The target is a winged helix-turn-helix domain-containing protein from Nocardioides: MPDEPRRLKDPRELRAIAHPLRMAILEQLTMHGPLTATELSERLGESPANCSWHLRKLAEHNFVEEAESTGGRRRPWQVSSIGMGWNQEDDADAETLMAGHALTRMWLERWVDRFLTAEQAVADKPEWRRAATLSQSATWLTADELAEMNAEMSAVMMRHLDRLEDPSKRPEGAQLCELVGWGAPVDPSIAGESR

The starting binder is a nanobody, numbered sequentially like the target: QVQLVESGGGLVQAGGSLRLSCAASGSTFFIFLMGWYRQAPGKERELVAAINVFAGSTYYADSVKGRFTISRDNAKNTVYLQMNSLKPEDTAVYYCAALAFGFYYAYWGQGTQVTVSS

This is the structural model for those sequences.
Amino acid sequence: MPDEPRRLKDPRELRAIAHPLRMAILEQLTMHGPLTATELSERLGESPANCSWHLRKLAEHNFVEEAESTGGRRRPWQVSSIGMGWNQEDDADAETLMAGHALTRMWLERWVDRFLTAEQAVADKPEWRRAATLSQSATWLTADELAEMNAEMSAVMMRHLDRLEDPSKRPEGAQLCELVGWGAPVDPSIAGESR
Amino acid sequence: QVQLVESGGGLVQAGGSLRLSCAASGSTFFIFLMGWYRQAPGKERELVAAINVFAGSTYYADSVKGRFTISRDNAKNTVYLQMNSLKPEDTAVYYCAALAFGFYYAYWGQGTQVTVSS
């Protein structure tokens, strides 16, 4: 019985977006789209030919599509419409897991780079330097306790989510801030335990 | 873009139940966090429940713990809020939201009214 929606976690689909420029293109189209390849090249500091090539790669997997032109000769690109929501299955094969790991690594590297850039950018702004922080802690938790603590961190990060799309809700002096966090089990040897 | 459509709101007597649905369509981006917010007249919108759609972990505001349950059906791209033992204080417009992982963008539904009468 054929029946299932297309898996967004197919290794080929995951690899299609696990590329720095393709992710940057998706980010720009999400925030500012539709955009032409030339407009993307200007925003990203890439050649229009290179942007076009990556747009076509994304289009092969239905992540982007050409939109109708509005008064111009060039067709802009936009993110494609597909049903969203996805699940990680415990039985994913090794190829899928590796592709998912590559995506995780790419996002972590982007977030670290942005944090390090922000440290430099706020060096002469004491109120922002004091507000920005880097924190770490470790303790012994069960899996259920870890899941609960991670959910609480996510809820804190979601507190003012309605300000992203609605400028009228932003207090005076607000700046875009990125909050990142994760909790995971680690090898006890980092704390001097056996193994 | 992702479009979120809420349904299942309505008028219910105190002690009753409702099940809200939020169907997501559009967008190719990973949505890792989805949540339900509510806003009563004259009040700020507050997070009621959230779910990580990959890990399955959930969060509930203290005012609804034990009465509300958030769940997901990834095959239908739908998140549910089962609301039991409803109180007049639960009266609000309920909004579904989704946060696209790795992007600075959140998607919102248009809201569904829940009214709990004494």
């Amino acid at each position: 019985m054929p029946d299932e929606p297309r898996r967004l976690k197919d290794p080929r689909e995951l690899r299609a977006i696990a590329h720095p420029l393709r992710m940057a293109i998706l980010e720009q189209l999400t925030m500012h789209g539709p955009l032409t390849a030339t407009e993307l090249s200007e925003r990203l500091g890439e050649s229009p030919a290179n942007c076009s090539w990556h747009l076509r790669k994304l289009a092969e997997h239905n992540f982007v599509e050409e939109a109708e032109s509005t008064g111009g000769r060039r067709r802009p690109w936009q993110v494609s419409s597909i049903g969203m929501g996805w699940n990680q299955e415990d039985d994913a094969d090794a190829e899928t897991l590796m592709a998912g790991h590559a995506l995780t690594r790419m996002w972590l590297e982007r977030w670290v780079d942005r944090f390090l850039t922000a440290e430099q950018a706020v060096a002469d702004k004491p109120e922002w330097r004091r507000a920005a922080t880097l924190s770490q802690s470790a303790t012994w938790l069960t899996a259920d306790e870890l899941a609960e603590m991670n959910a609480e961190m996510s809820a804190v990060m979601m507190r003012h989510l309605d300000r992203l799309e609605d400028p009228s809700k932003r207090p005076e002096g607000a700046q875009l801030c990125e909050l990142v966090g994760w909790g995971a089990p680690v090898d006890p040897s980092i704390a001097g335990e056996s193994r | 873009q992702v479009q979120l459509v809420e349904s299942g709101g309505g008028l219910v007597q105190a002690g009753g139940s409702l099940r809200l649905s939020c169907a997501a369509s559009g967008s190719t981006f990973f949505i890792f966090l989805m949540g339900w917010y509510r806003q009563a007249p004259g009040k700020e919108r507050e997070l009621v429940a959230a779910i990580n759609v990959f890990a399955g972990s959930t969060y509930y505001a203290d005012s609804v713990k034990g009465r509300f349950t958030i769940s997901r059906d990834n095959a239908k791209n739908t998140v549910y809020l089962q609301m039991n033992s409803l109180k007049p204080e639960d009266t609000a417009v309920y909004y579904c939201a989704a946060l696209a992982f790795g992007f600075y963008y959140a998607y919102w539904g248009q809201g569904t009214q829940v009214t709990v009468s004494s």

All structures and outcomes here are computed predictions, not laboratory measurements.

What does G35D do to predicted affinity? It lowers it sharply. The binder's G35, in CDR1, has no steady target contact, and the variant cannot be placed with confidence. Lost contacts don't explain this; perhaps a charged side chain fits poorly where glycine needs almost no room.

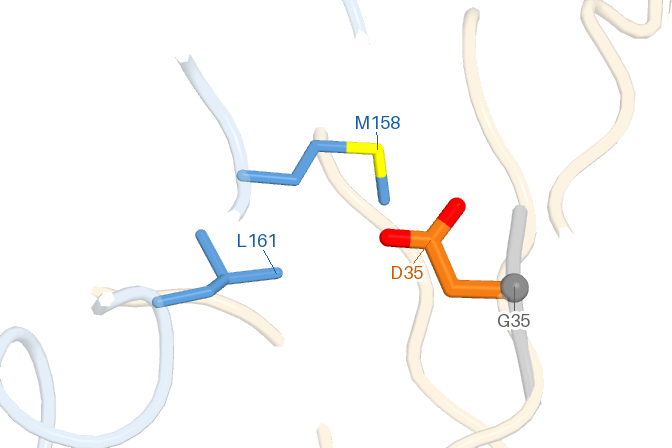
G35D overlaid on the earlier pose, with the old residue gray, the new one orange and target residues M158 and L161 blue. The close-ups each come from a single predicted structure, whose polar contacts are dashed; a bond that most other predictions lack is treated as absent in the text.

Should Y59R be carried forward? No, it badly undermines predicted binding. In CDR2, the binder's Y59 lies against A151, E152 and A155 on a target helix, whereas arginine yields no reliable pose. The helix seems to prefer a flat ring to a flexible positive charge, despite its glutamate.

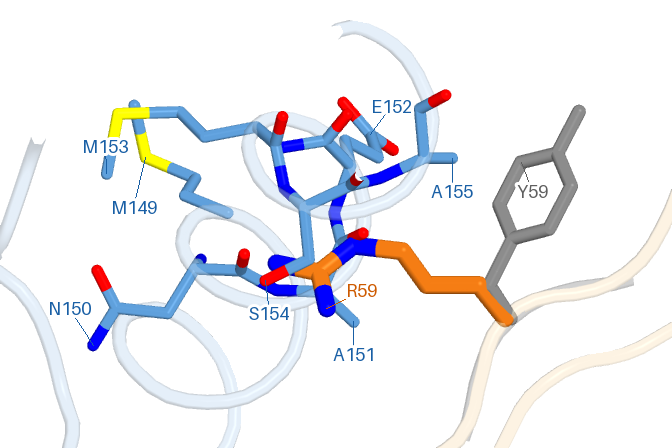
Y59R overlaid on the earlier pose, near target A151, E152 and A155.

How does T28I with Y105E fare against the running best? About equally in the prediction, so neither is kept. Binder position 28 trades faint contacts with target S80, I82 and M84 for one with G83. The binder's Y105 only grazes target T30 and L164, while its replacement rests on M31. Packing lost elsewhere, at target W86, M158 and R114, may offset that gain.

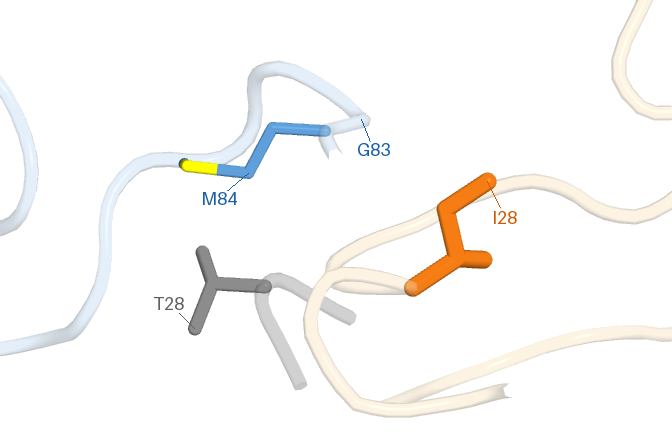
T28I near target G83 and M84, with the old binder overlaid on the new pose.

Would F32M with F103V count as affinity-maturing? No, predicted affinity stays flat, and both are dropped. Methionine preserves the contact with target W86. In CDR3, the binder's F103 lies across target M23, L26 and E27, while the shorter valine meets E27 and T30. Both replacements are hydrophobic, which may be why the pair is tolerated.

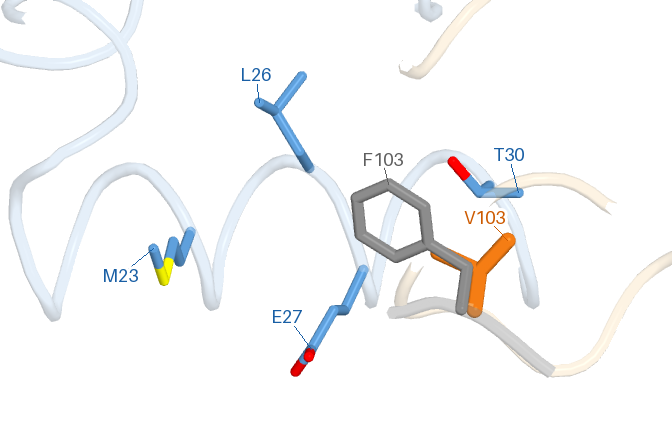
F103V with target M23, L26, E27 and T30.

Is S27I with F30E a predicted improvement? No, it is roughly equal, and the starting design stays. Binder position 27 brushes target S80, S81 and I82 either way. Position 30 leaves target I17, W86 and W107 for M84, while binder L99 picks up target L161. The contacts don't readily explain why losing the ring costs so little.

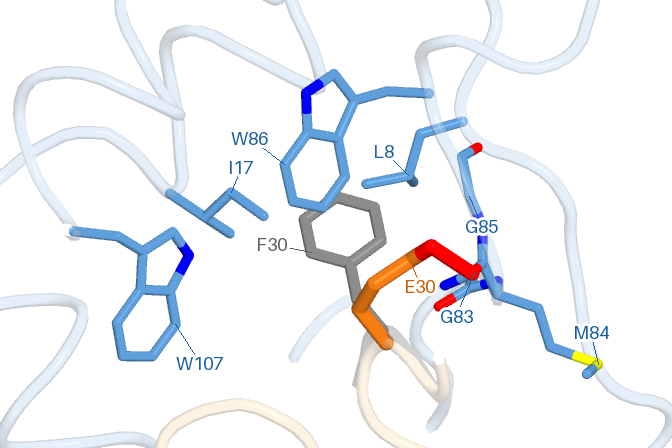
F30E with target I17, M84, W86 and W107.

How does F103R affect predicted affinity? It falls steeply. The phenylalanine's fit against target M23, L26 and E27 gives way to a complex that cannot be modelled confidently. Arginine could in principle pair with E27, but the methionine and leucine beside it probably make this patch too greasy for a charge.

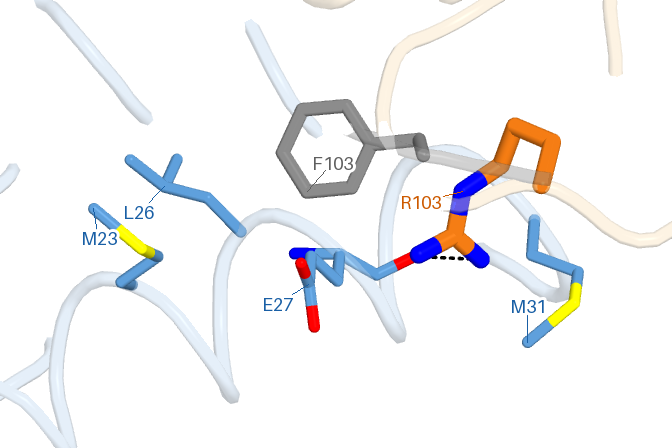
F103R with target M23, L26, E27 and M31.

Should F32L and A106R be adopted? No, predicted binding is far worse. Beforehand, binder F32 touches target W86 and binder A106 sits against target L161; afterwards, no dependable pose emerges. Arginine may be too bulky for alanine's spot, but this round cannot separate the two mutations.

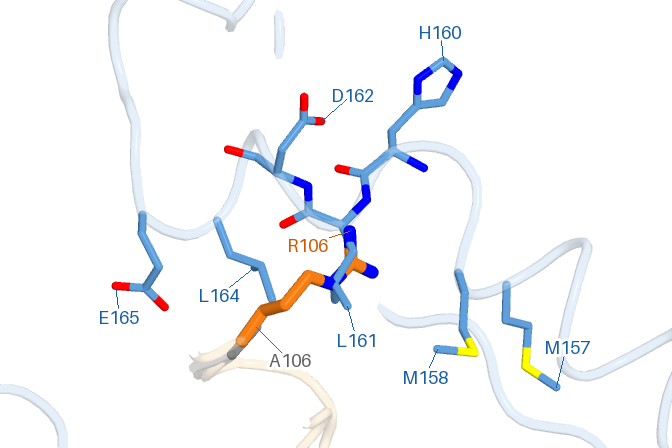
A106R overlaid on the earlier pose, near target L161, L164 and E165.

How does F101V compare with the running best? It is predicted to fare worse. The binder's F101, in CDR3, contacts target W107 and W111, and valine keeps only W111. Binder F32 gains a contact with W107, but that apparently cannot replace a ring spanning both tryptophans.

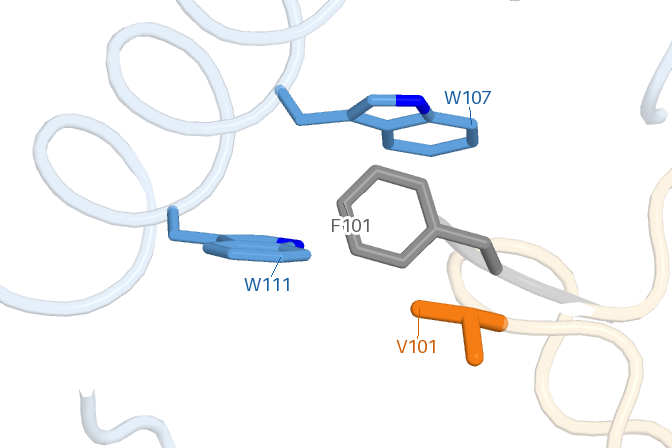
F101V with target W107 and W111.

Would F54G with A106S mature affinity? Yes, predicted affinity rises, making this the running best. In CDR2, glycine gives up the ring's contacts with target W86 and Q88 and merely skims R7 and M84. Serine stays against target L161, hydrogen-bonds to its backbone and reaches L164. Binder T28 also gains a backbone hydrogen bond with target G83. The new bonds plausibly help, though neither mutation can claim the credit alone.

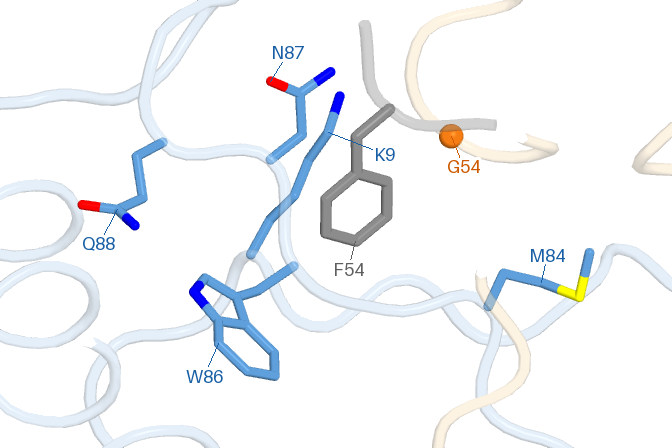
F54G with target M84, W86 and Q88.

Does G54N with Y104F improve on the running best? Yes, the prediction improves, and both are kept. Asparagine restores contact with target Q88 and adds a hydrogen bond to it. Binder position 104 loses its hydrogen bonds to target R114 and E178, but its ring still lies against them, M31 and L176. The hydroxyl therefore looks dispensable, although either mutation could drive the gain.

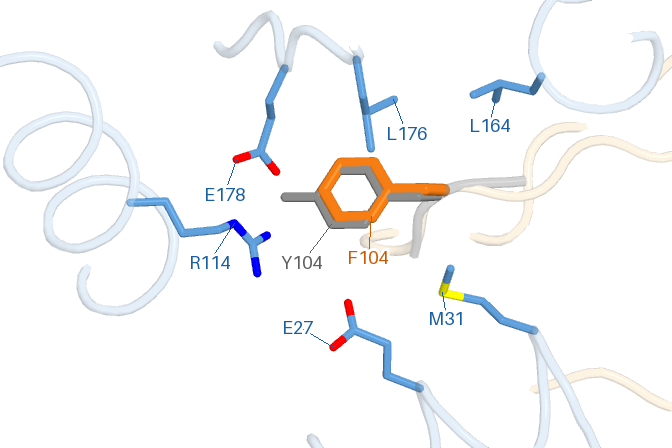
Y104F with target M31, R114, L176 and E178.

What is the effect of Y105K on predicted affinity? It increases, and the mutation joins the running best. Tyrosine makes only glancing contact with target M31 and L164. Lysine lies along target T30, M31 and E165 and forms a salt bridge with E165. A long carbon chain with a positive tip seems well matched to this mix of nonpolar and acidic surface. CDR1 contacts also shift, with binder F29 gaining target W86 and binder F30 gaining target R6 and F63.

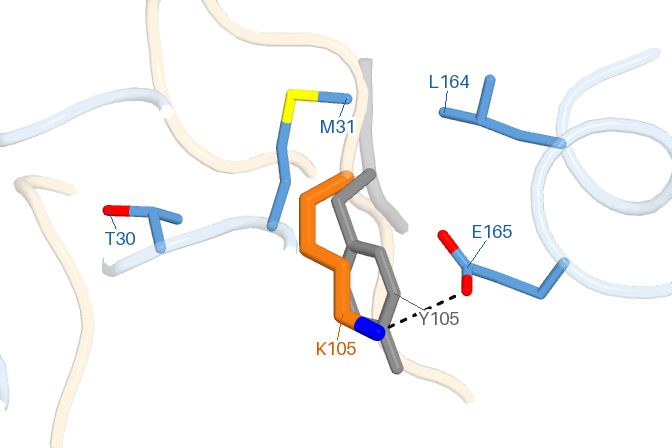
Y105K with target T30, M31, L164 and E165.

Should V53Y and K105H be kept? No, together they weaken predicted binding. The binder's V53 leans on target M84, but tyrosine finds no stable partner. Histidine keeps target M31, loses T30 and trades the salt bridge with E165 for a hydrogen bond. Being shorter and mostly uncharged, it may be a poor stand-in for lysine, though either mutation could be responsible.

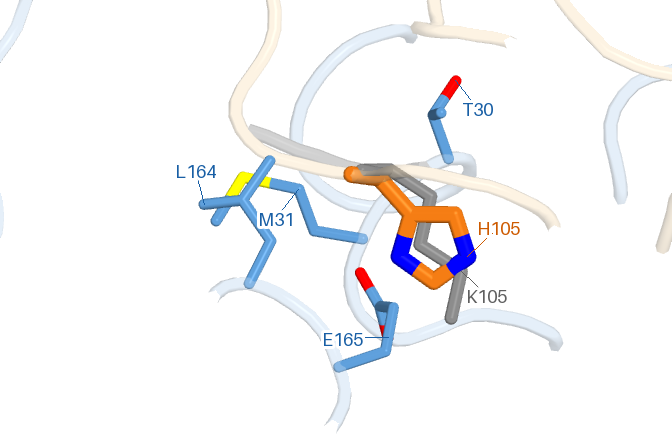
K105H with target T30, M31, L164 and E165.

How does G102P with S106R fare? Far worse in the prediction, with no trustworthy placement on the target. The binder's G102 sits lightly near target residues including W107 and W111, while its S106 contacts target L161 and makes a backbone hydrogen bond to E165. Proline may distort CDR3, and arginine may crowd the helix. Both variants with arginine at 106 do badly, but each carries another mutation.

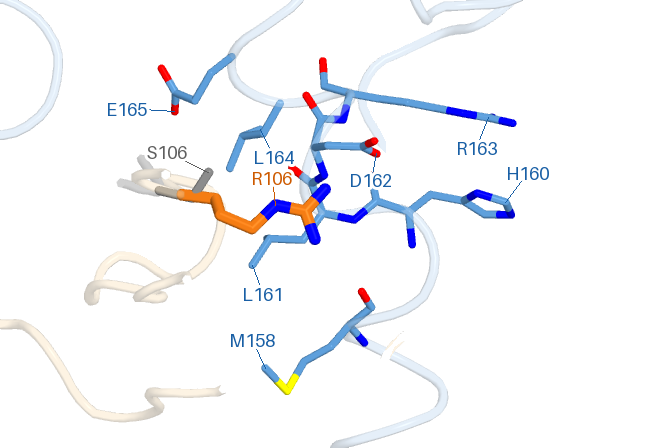
S106R overlaid on the earlier pose, near target L161, L164 and E165.

Is A50M with F103Y an affinity-maturing change? No, it erodes predicted affinity. Methionine keeps target M158 and adds A151 and S154, so extra contact is no guarantee of progress. Tyrosine keeps target L26, E27 and T30 and gains M31, but loses M23 and W107. Its hydroxyl may suit that nonpolar patch poorly, or the methionine may nudge the binder out of position.

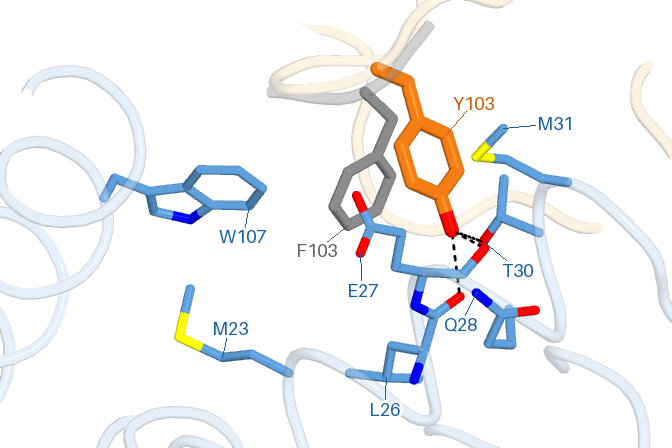
F103Y with target M23, L26, M31 and W107.

Is A100D with F103L predicted to beat the running best? No, it is a step backward. Binder position 100 hardly reaches target T30 with either side chain. Leucine holds target E27 and T30 but lets go of M23, L26 and W107. That loss may matter, yet the smaller valine is tolerated here in an earlier pairing, so the new aspartate could also be to blame.

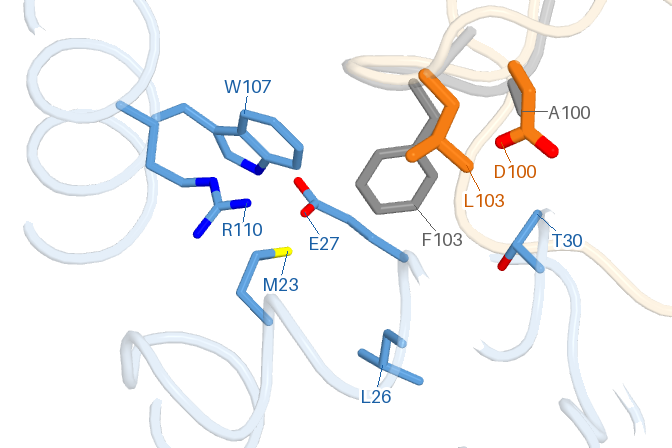
F103L and A100D with target M23, L26, T30 and W107.

The overall best carries F54N, Y104F, Y105K and A106S, and is predicted to be far better than the start, with a confidently modelled interface: QVQLVESGGGLVQAGGSLRLSCAASGSTFFIFLMGWYRQAPGKERELVAAINVNAGSTYYADSVKGRFTISRDNAKNTVYLQMNSLKPEDTAVYYCAALAFGFFKSYWGQGTQVTVSS

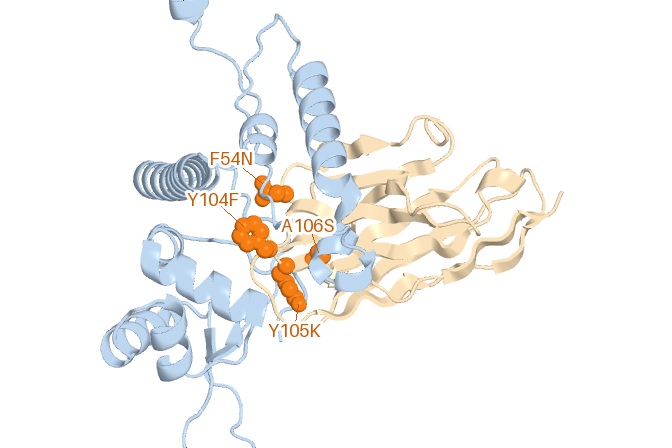
The whole final complex, with the target pale blue, the binder pale orange and side chains that differ from the start as orange spheres.

The predictions favor a binder that meets this target's hydrophobic surface with aromatic rings. In CDR3, F101 covers target W86, W107 and W111, F103 covers the patch around target M23 and L26, and F104 lies by target M31 and L176. The binder's Y59 rests on the helix bearing target A151 and A155. Single mutations support the rings at 59 and 101, while 103 appears above all to need a nonpolar side chain. CDR1 adds rings around target W86 and backbone hydrogen bonds to target S81, G83 and G85, though binder positions 30 and 32 tolerate some change.

Around that core, the predictions favor a lysine at binder position 105, facing target E165. On the evidence of paired mutations, they also favor small hydrogen-bonding side chains: asparagine at 54 and serine at 106. They disfavor aspartate at 35, arginine at 59 or 103, shrinking 101 to valine and, less certainly, a bulky arginine at 106.